# Minibinder designs against a putative pre-16S rRNA nuclease

The target was a putative pre-16S rRNA nuclease from a Chlamydiota bacterium, possibly one domain of the protein.

Target sequence: MRILGIDYGKKRIGVSISSKVAQMALPLATIEHEGSLPKAMMLLKKKFLELKDIKEIALGWPLLMSGEQSPMCKEVLQFKSLLEATFKIPVYLVDERLTTKIAEDSFKSIGISRKDRTAHIDQAAAVNILNTFLDKKKYL

Starting binder: QSIKEFFKSLLKELLNADSYEERKDVVKKFFKKLSKLQPSDPKSKAALQFVIAAFIRVVKNKNKSEKEQQEIIKRDKKEFVEFFKENQ

Here is the predicted structure of the unmutated complex.
Amino acid sequence: MRILGIDYGKKRIGVSISSKVAQMALPLATIEHEGSLPKAMMLLKKKFLELKDIKEIALGWPLLMSGEQSPMCKEVLQFKSLLEATFKIPVYLVDERLTTKIAEDSFKSIGISRKDRTAHIDQAAAVNILNTFLDKKKYL
Amino acid sequence: QSIKEFFKSLLKELLNADSYEERKDVVKKFFKKLSKLQPSDPKSKAALQFVIAAFIRVVKNKNKSEKEQQEIIKRDKKEFVEFFKENQ
């Protein structure tokens, strides 16, 4: 039984996946959809068909640091509805106020170049989203 | 050498790291080794995926107290071992 983590962005989607037993979030893919929800969904369907036993989706919810919804939250809610309709599995919103910043600051702290960081940042953000979700399940 | 040896060395060094600084140095070392490999090779992709996952686990807690970090390090070591077992 596995869980997908999704960092939805205007041009790209970062995707992570849980390991089967170890409850580790692993980077899986970056999907380039360039602003098209139909294209994003088509590419996700291809990736989803390659995977088995996907039970749930943890979807990043880009709240402002104040706790209020950002403009991106409306698009994420549309995307959530589309995921639920398409895959027929639960999709949970995960507060991501710090996930992208944490990923970027983490790479900087160990001296990884900006070039190398840019190549992996979307997947790292998706890993953080899924880790947050998995941490909550451990304590429930 | 081989990707299998890469994973074994990474696990060994992570299990022997007992501080944030030691863990950070291990992840940095192995991340640099991978940045020189071809990303299209499936085994190199899997190695990169694990190094990124391990790295995020290590640095997420850099600002925690020494006592909190020791508890996190103990928990992480158990989870790293479980991950390697399921990916044999």

All structures and outcomes here were computed, with scoring at the predicted interface, and none was measured.

## 1. I56V

The starting binder was the first parent, meaning the best design so far. Its Ile56, in helix 3, rested against target Ala124 and Val127.

The mutation was superior by the score and was carried forward. Val56 kept those partners and added target Asn128, while binder Lys60 gained a hydrogen bond to target Thr132. Removing a methyl group may have let helix 3 sit more snugly against the target helix.

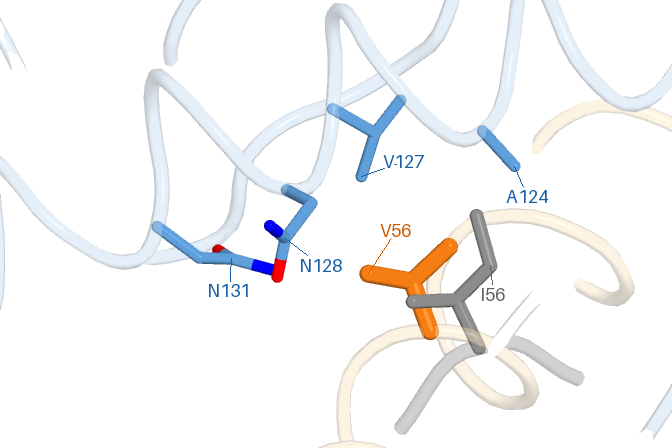
I56V near target Ala124, Val127, Asn128 and Asn131, with the old side chain gray, the new one orange and target residues blue. These views use one predicted model apiece and draw its polar contacts as dashes; only those that persist from model to model count as bonds in the text.

## 2. F31Y + R57G

Binder Phe31, in helix 2, lay against target Phe107, Ile110, Ile112 and His120. Arg57, in helix 3, hydrogen-bonded to the backbone of target Gln23.

The pair brought a large predicted loss. Tyr31 hydrogen-bonded to target Asp116 but retained only Ile112 of its former partners, and Gly57 had no lasting contact. The hydroxyl may have drawn the ring out of a hydrophobic patch, or glycine may have weakened helix 3.

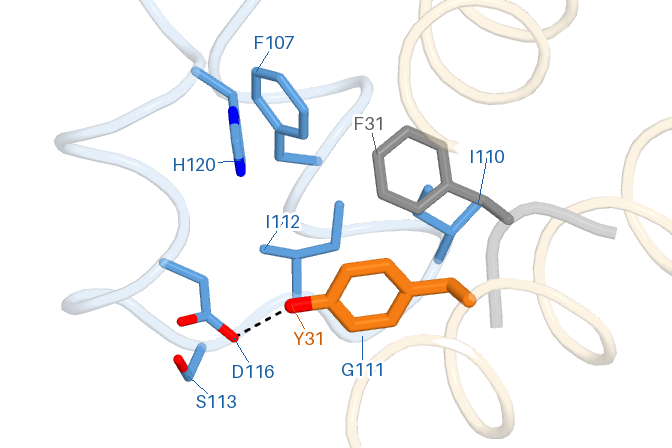
F31Y among target Phe107, Ile110, Ile112, Asp116 and His120.

## 3. I3S

Ile3, in the binder's first helix, had no consistent contact with the target.

This design was far inferior to the parent by the score. Ser3 also stayed clear of the target, yet distant contacts disappeared, including the salt bridge from binder Arg75 to target Asp135. Local contacts offered no explanation, though a small polar residue may have loosened the binder's own helical packing.

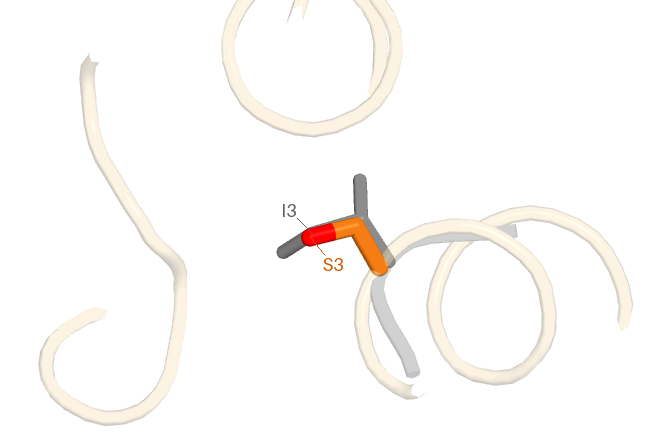
I3S, with the parent overlaid on the new pose and no target residue near enough to draw.

## 4. N63D + E86Y

Binder Asn63 sat in a loop without a regular target partner. Glu86, in helix 4, touched target Val21 and hydrogen-bonded to target Ser19 and the backbone of Lys20, Val21 and Ala22.

A large predicted loss followed. The binder docked differently, and neither new residue engaged the target consistently. Tyrosine probably could not replace a carboxylate that gripped the target's loop, although Asp63 may have contributed.

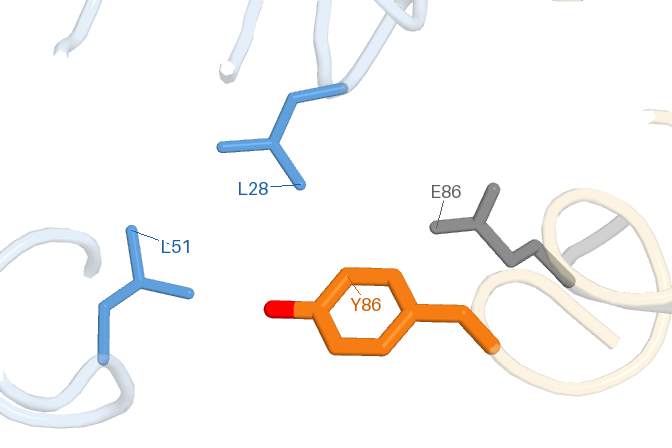
E86Y near target Leu28 and Leu51, with the parent overlaid on the new pose.

## 5. L14I + K60R

Leu14, in binder helix 1, had no stable target contact. Lys60, in helix 3, formed a hydrogen bond with target Thr132 and a salt bridge with Asp135.

Together the mutations gave a predicted gain, and this design became the parent. Arg60 preserved both interactions, hydrogen-bonded to the side chain and backbone of target Asn128, and lay against Asn128 and Asn131. Ile14 remained out of contact. Arginine's broad guanidinium group plausibly suited this polar patch, but the pair did not isolate its effect.

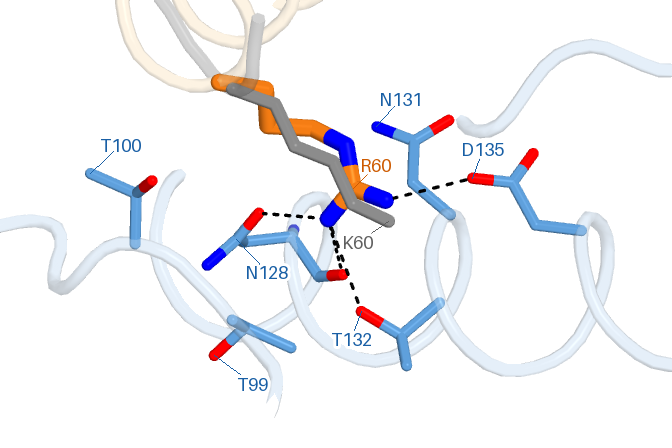
K60R beside target Asn128, Asn131, Thr132 and Asp135.

## 6. Q49F + E86D

Binder Gln49, in helix 3, leaned on target Pro27 and hydrogen-bonded to its backbone. Binder Glu86 touched target Val21.

By the score, the result was far inferior. The pose shifted, and Phe49 met target Pro27 and Gln123 without the hydrogen bond, while Asp86 only grazed target Lys20. Either the missing amide or the shorter acid could have been responsible.

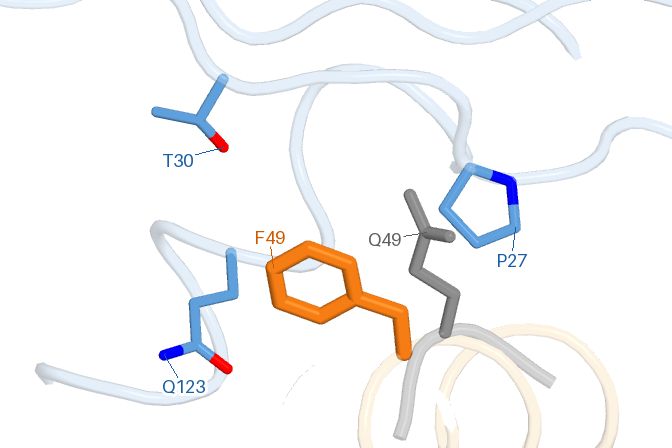
Q49F near target Pro27, Thr30 and Gln123, with the parent overlaid on the new pose.

## 7. V56T + E82W

Binder Val56 sat against target Ala124, Val127 and Asn128. Glu82, in helix 4, only brushed target Val21 and Ala22.

The predicted loss was large. Trp82 reached target Val21, but both Thr56 and binder Ile52 lost touch with target Ala124. Threonine resembles valine in shape, so its hydroxyl may have been unwelcome on this largely nonpolar surface. The bulky tryptophan could also have been at fault.

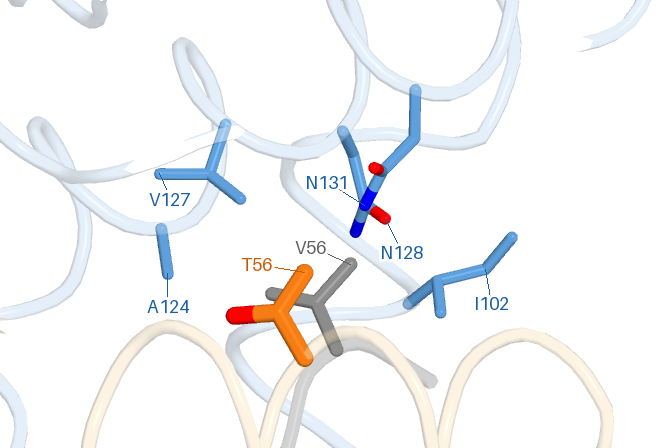
V56T among target Ile102, Ala124, Val127, Asn128 and Asn131.

## 8. F55L

Phe55, in binder helix 3, nestled against target Ser106, Phe107 and Ile110.

Leucine proved far inferior by the score, and the complex could not be modelled with confidence. Hydrophobicity alone was apparently insufficient here, and the patch probably needed the reach and flat face of an aromatic ring.

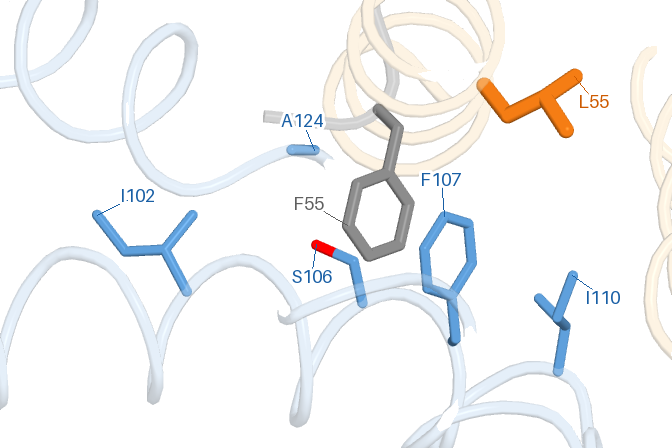
F55L near target Ile102, Ser106, Phe107, Ile110 and Ala124.

## 9. Q49W

This mutation replaced binder Gln49, which touched target Pro27 and hydrogen-bonded to its backbone.

It produced a large predicted loss. Trp49 still touched the proline, but the hydrogen bond vanished and the binder shifted. Binder Ile52 left target Pro27, and binder Val56 left target Ala124. The indole seemed to fit poorly enough to displace helix 3.

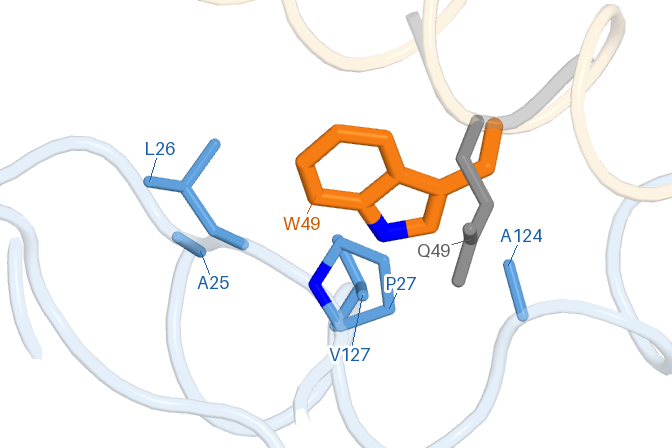
Q49W near target Ala25, Leu26 and Pro27, with the parent overlaid on the new pose.

## 10. Q49V

Valine took the place of binder Gln49, the residue resting on target Pro27 and bonded to its backbone.

The score rated this design far inferior. Val49 kept the proline contact but could offer no side-chain hydrogen bond. Since a small residue also fared poorly, excess bulk could not be the whole story, and glutamine's amide probably mattered.

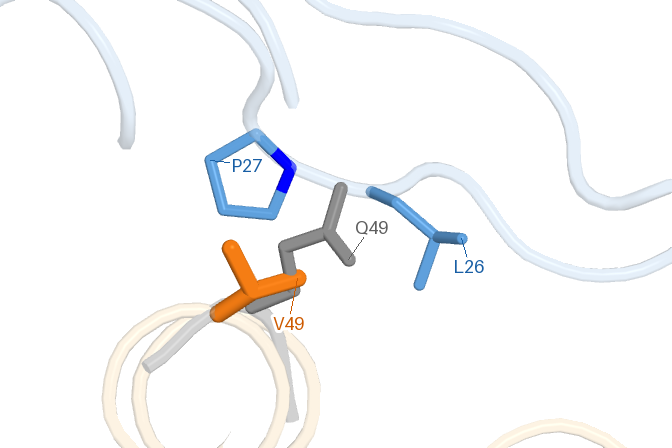
Q49V beside target Leu26 and Pro27.

## 11. A53N + R57W

Both positions lay in binder helix 3. Ala53 made glancing contact with target Ala25, Leu26 and Pro27, as did Arg57 with target Asn131.

The outcome was a large predicted loss, with no reliable placement of the binder. There may have been too little room for asparagine beside the target strand, or for tryptophan a turn later, but the two effects could not be separated.

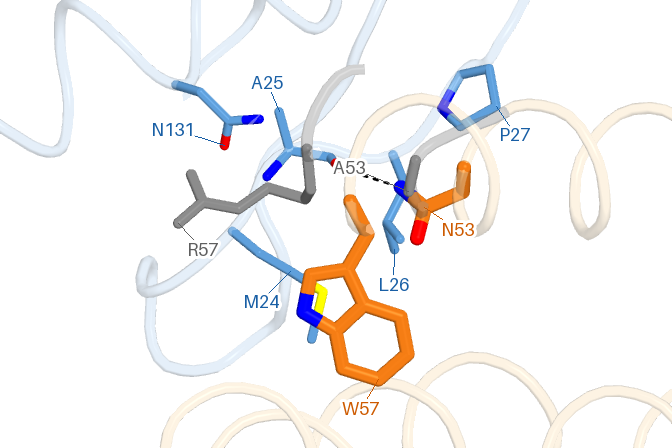
A53N + R57W near target Met24, Ala25, Leu26, Pro27 and Asn131.

## 12. F31Y

This mutation from design 2 was now made alone. In the parent, binder Phe31 contacted target Phe107, Ile112 and His120.

Tyrosine was far inferior by the score. It held only target Ile112, the pose moved, and binder Gln49 lost its hydrogen bond to target Pro27. The added hydroxyl was thus enough to do harm, probably because it could not be accommodated where phenylalanine had packed.

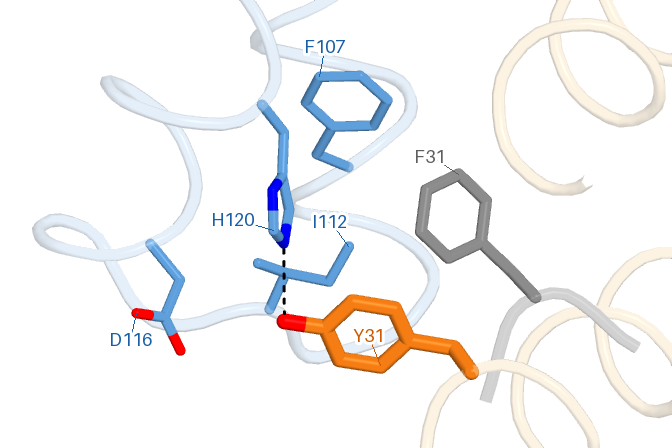
F31Y near target Phe107, Ile112, Asp116 and His120.

## 13. L48F + E79D

Binder Leu48, in helix 3, touched target His120. Glu79, in helix 4, lay against target Ala22 and Gln23 and hydrogen-bonded to the latter's backbone.

These mutations led to a large predicted loss. Phe48 stayed on His120, while Asp79 switched to target Ser19 and Met24, hydrogen-bonding to the serine. Binder Arg60 also stopped packing against target Asn128. The contacts gave no clear cause, though the shorter acid may have changed how helix 4 met the target loop.

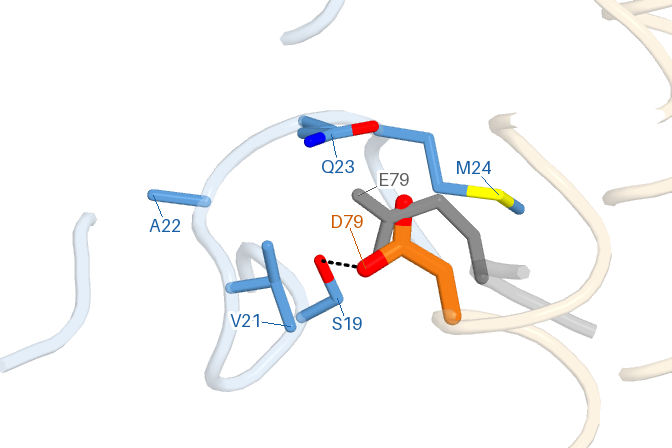
E79D near target Ser19, Ala22, Gln23 and Met24, with the parent overlaid on the new pose.

## 14. R60K

This mutation restored the binder's original lysine while retaining Ile14. Arg60 had hydrogen-bonded to target Asn128 and Thr132, touched Asn131 and formed a salt bridge with Asp135.

The reversion was far inferior by the score and yielded no dependable pose. With Ile14 present, positive charge alone was evidently not enough, which pointed to arginine's wider hydrogen bonding. Earlier parents had docked with Lys60, however, so the size of the loss may have depended on this background.

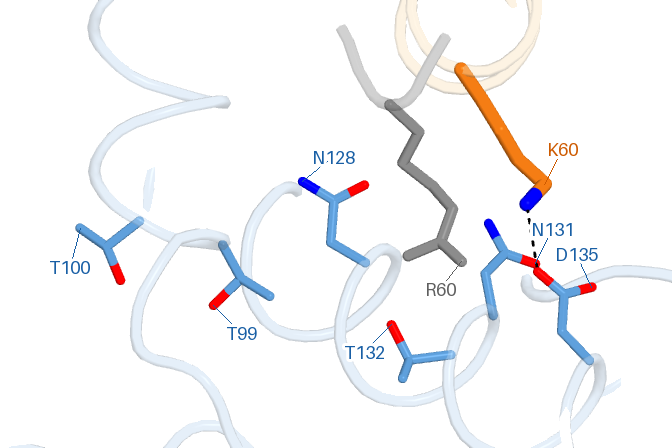
R60K beside target Asn128, Asn131, Thr132 and Asp135.

## 15. E82I

Binder Glu82 skimmed target Val21 and Ala22 from helix 4.

Isoleucine delivered a predicted gain and was kept in the new parent. It settled against both residues, while binder Gln49 picked up target Leu26 and binder Val59 reached target Thr100. A compact hydrophobic side chain likely matched this nonpolar stretch of loop better than a carboxylate did.

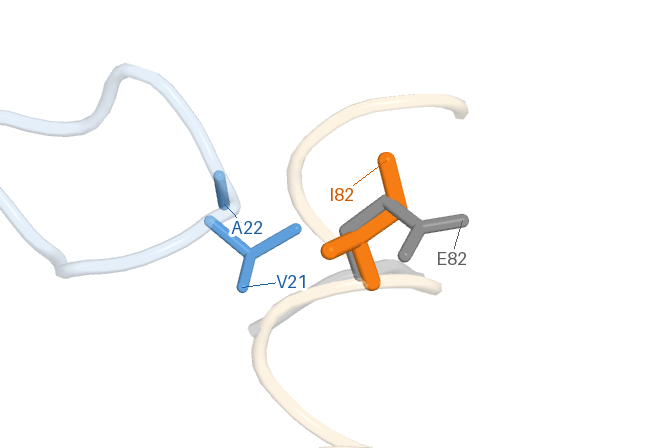
E82I beside target Val21 and Ala22.

## 16. Y20R + I82L

Tyr20, in binder helix 2, had no persistent target contact. Binder Ile82 rested on target Val21 and Ala22.

The design registered a large predicted loss, and its docking was uncertain. Leucine's different branching may have fitted the loop poorly, or Arg20 may have disturbed the binder itself. Neither mutation was tested alone.

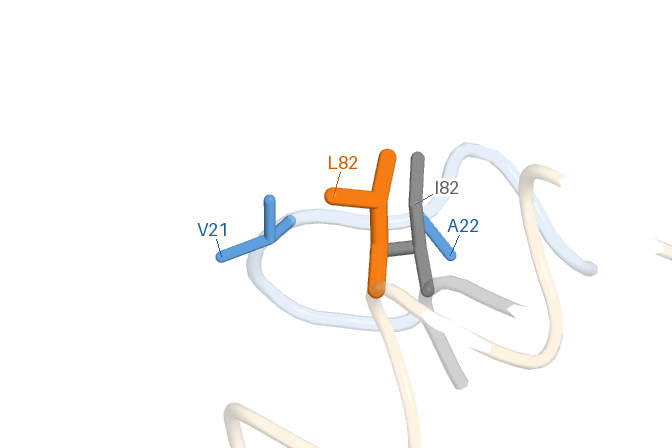
I82L near target Val21 and Ala22, with the variant overlaid on the parent's pose.

## 17. Y20F + Q49R

Binder Tyr20 made no regular contact. Binder Gln49 touched target Leu26 and Pro27 and hydrogen-bonded to the proline's backbone.

This combination was far inferior by the score. Phe20 remained off the target, and Arg49 kept the Pro27 hydrogen bond but lost Leu26. Binder Ile82 also parted from target Val21 and Ala22. The hydrogen bond therefore did not guarantee a good score. Glutamine's size and neutrality may have mattered too, although Phe20 could not be excluded.

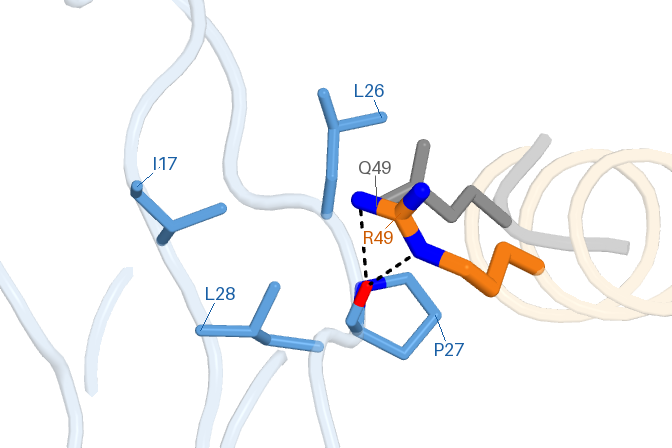
Q49R near target Ile17, Leu26, Pro27 and Leu28.

## 18. F80Y

Phe80, in binder helix 4, lay against target Met24.

The added hydroxyl caused a large predicted loss. Tyr80 still met Met24, but binder Gln49, Val56 and Val59 lost their respective contacts with target Leu26, Asn128 and Thr100. The local contact did not account for this, though the hydroxyl may have upset packing between the binder's helices.

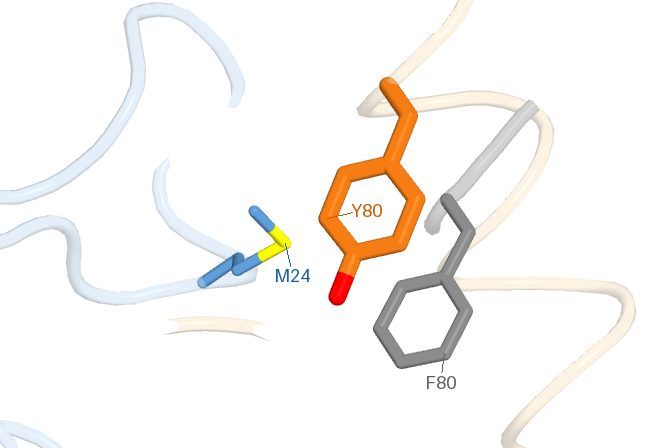
F80Y beside target Met24.

## 19. K28S + E79D

Binder Lys28, in helix 2, touched target Gly111. In this parent, binder Glu79 formed a salt bridge with target Lys138.

The pair was inferior by the score, a plain loss rather than a large one. Ser28 contacted target Ile110 instead, and Asp79 lost the salt bridge and only brushed target Ala22. As in design 13, aspartate failed to keep glutamate's partners, perhaps for lack of reach, but it was never tested alone.

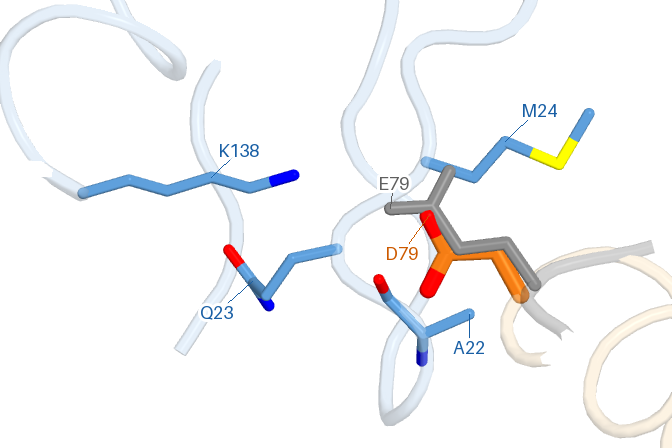
E79D near target Ala22, Gln23, Met24 and Lys138.

## The final design

Design 15 was the best overall, carrying L14I + I56V + K60R + E82I. It was far superior to the starting binder by the score, and its interface was predicted with confidence.

Final binder: QSIKEFFKSLLKEILNADSYEERKDVVKKFFKKLSKLQPSDPKSKAALQFVIAAFVRVVRNKNKSEKEQQEIIKRDKKEFVIFFKENQ

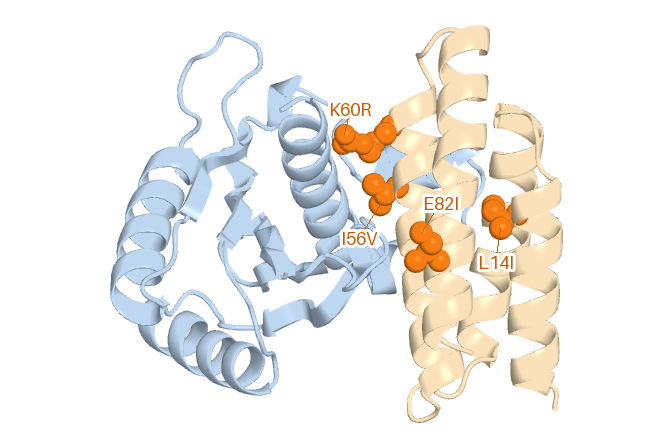
The final complex, with the target pale blue, the binder pale orange and side chains that differ from the start as orange spheres.

## What the target wanted from a binder

The predictions favored a hydrophobic center with phenylalanine at binder positions 31 and 55, against target Phe107, Ile112 and their neighbors. Small, nonpolar Val56 suited target Ala124 and Val127, supported by binder Ile52. Two polar binder residues flanked this center: Gln49 at the backbone of target Pro27, and Arg60 at target Asn128, Thr132 and Asp135.

On binder helix 4, the predictions favored Phe80 against target Met24 and Ile82 against target Val21 and Ala22. Glutamate also appeared preferable at binder positions 79 and 86, reaching target Lys138 and the Val21 loop respectively, although that evidence came only from paired mutations.

The clearest things to avoid were tyrosine at binder position 31 or 80, leucine at 55, tryptophan or valine at 49, and a return to lysine at 60. Serine at binder position 3 also brought a large predicted loss, so even residues away from the target could not be assumed free to change.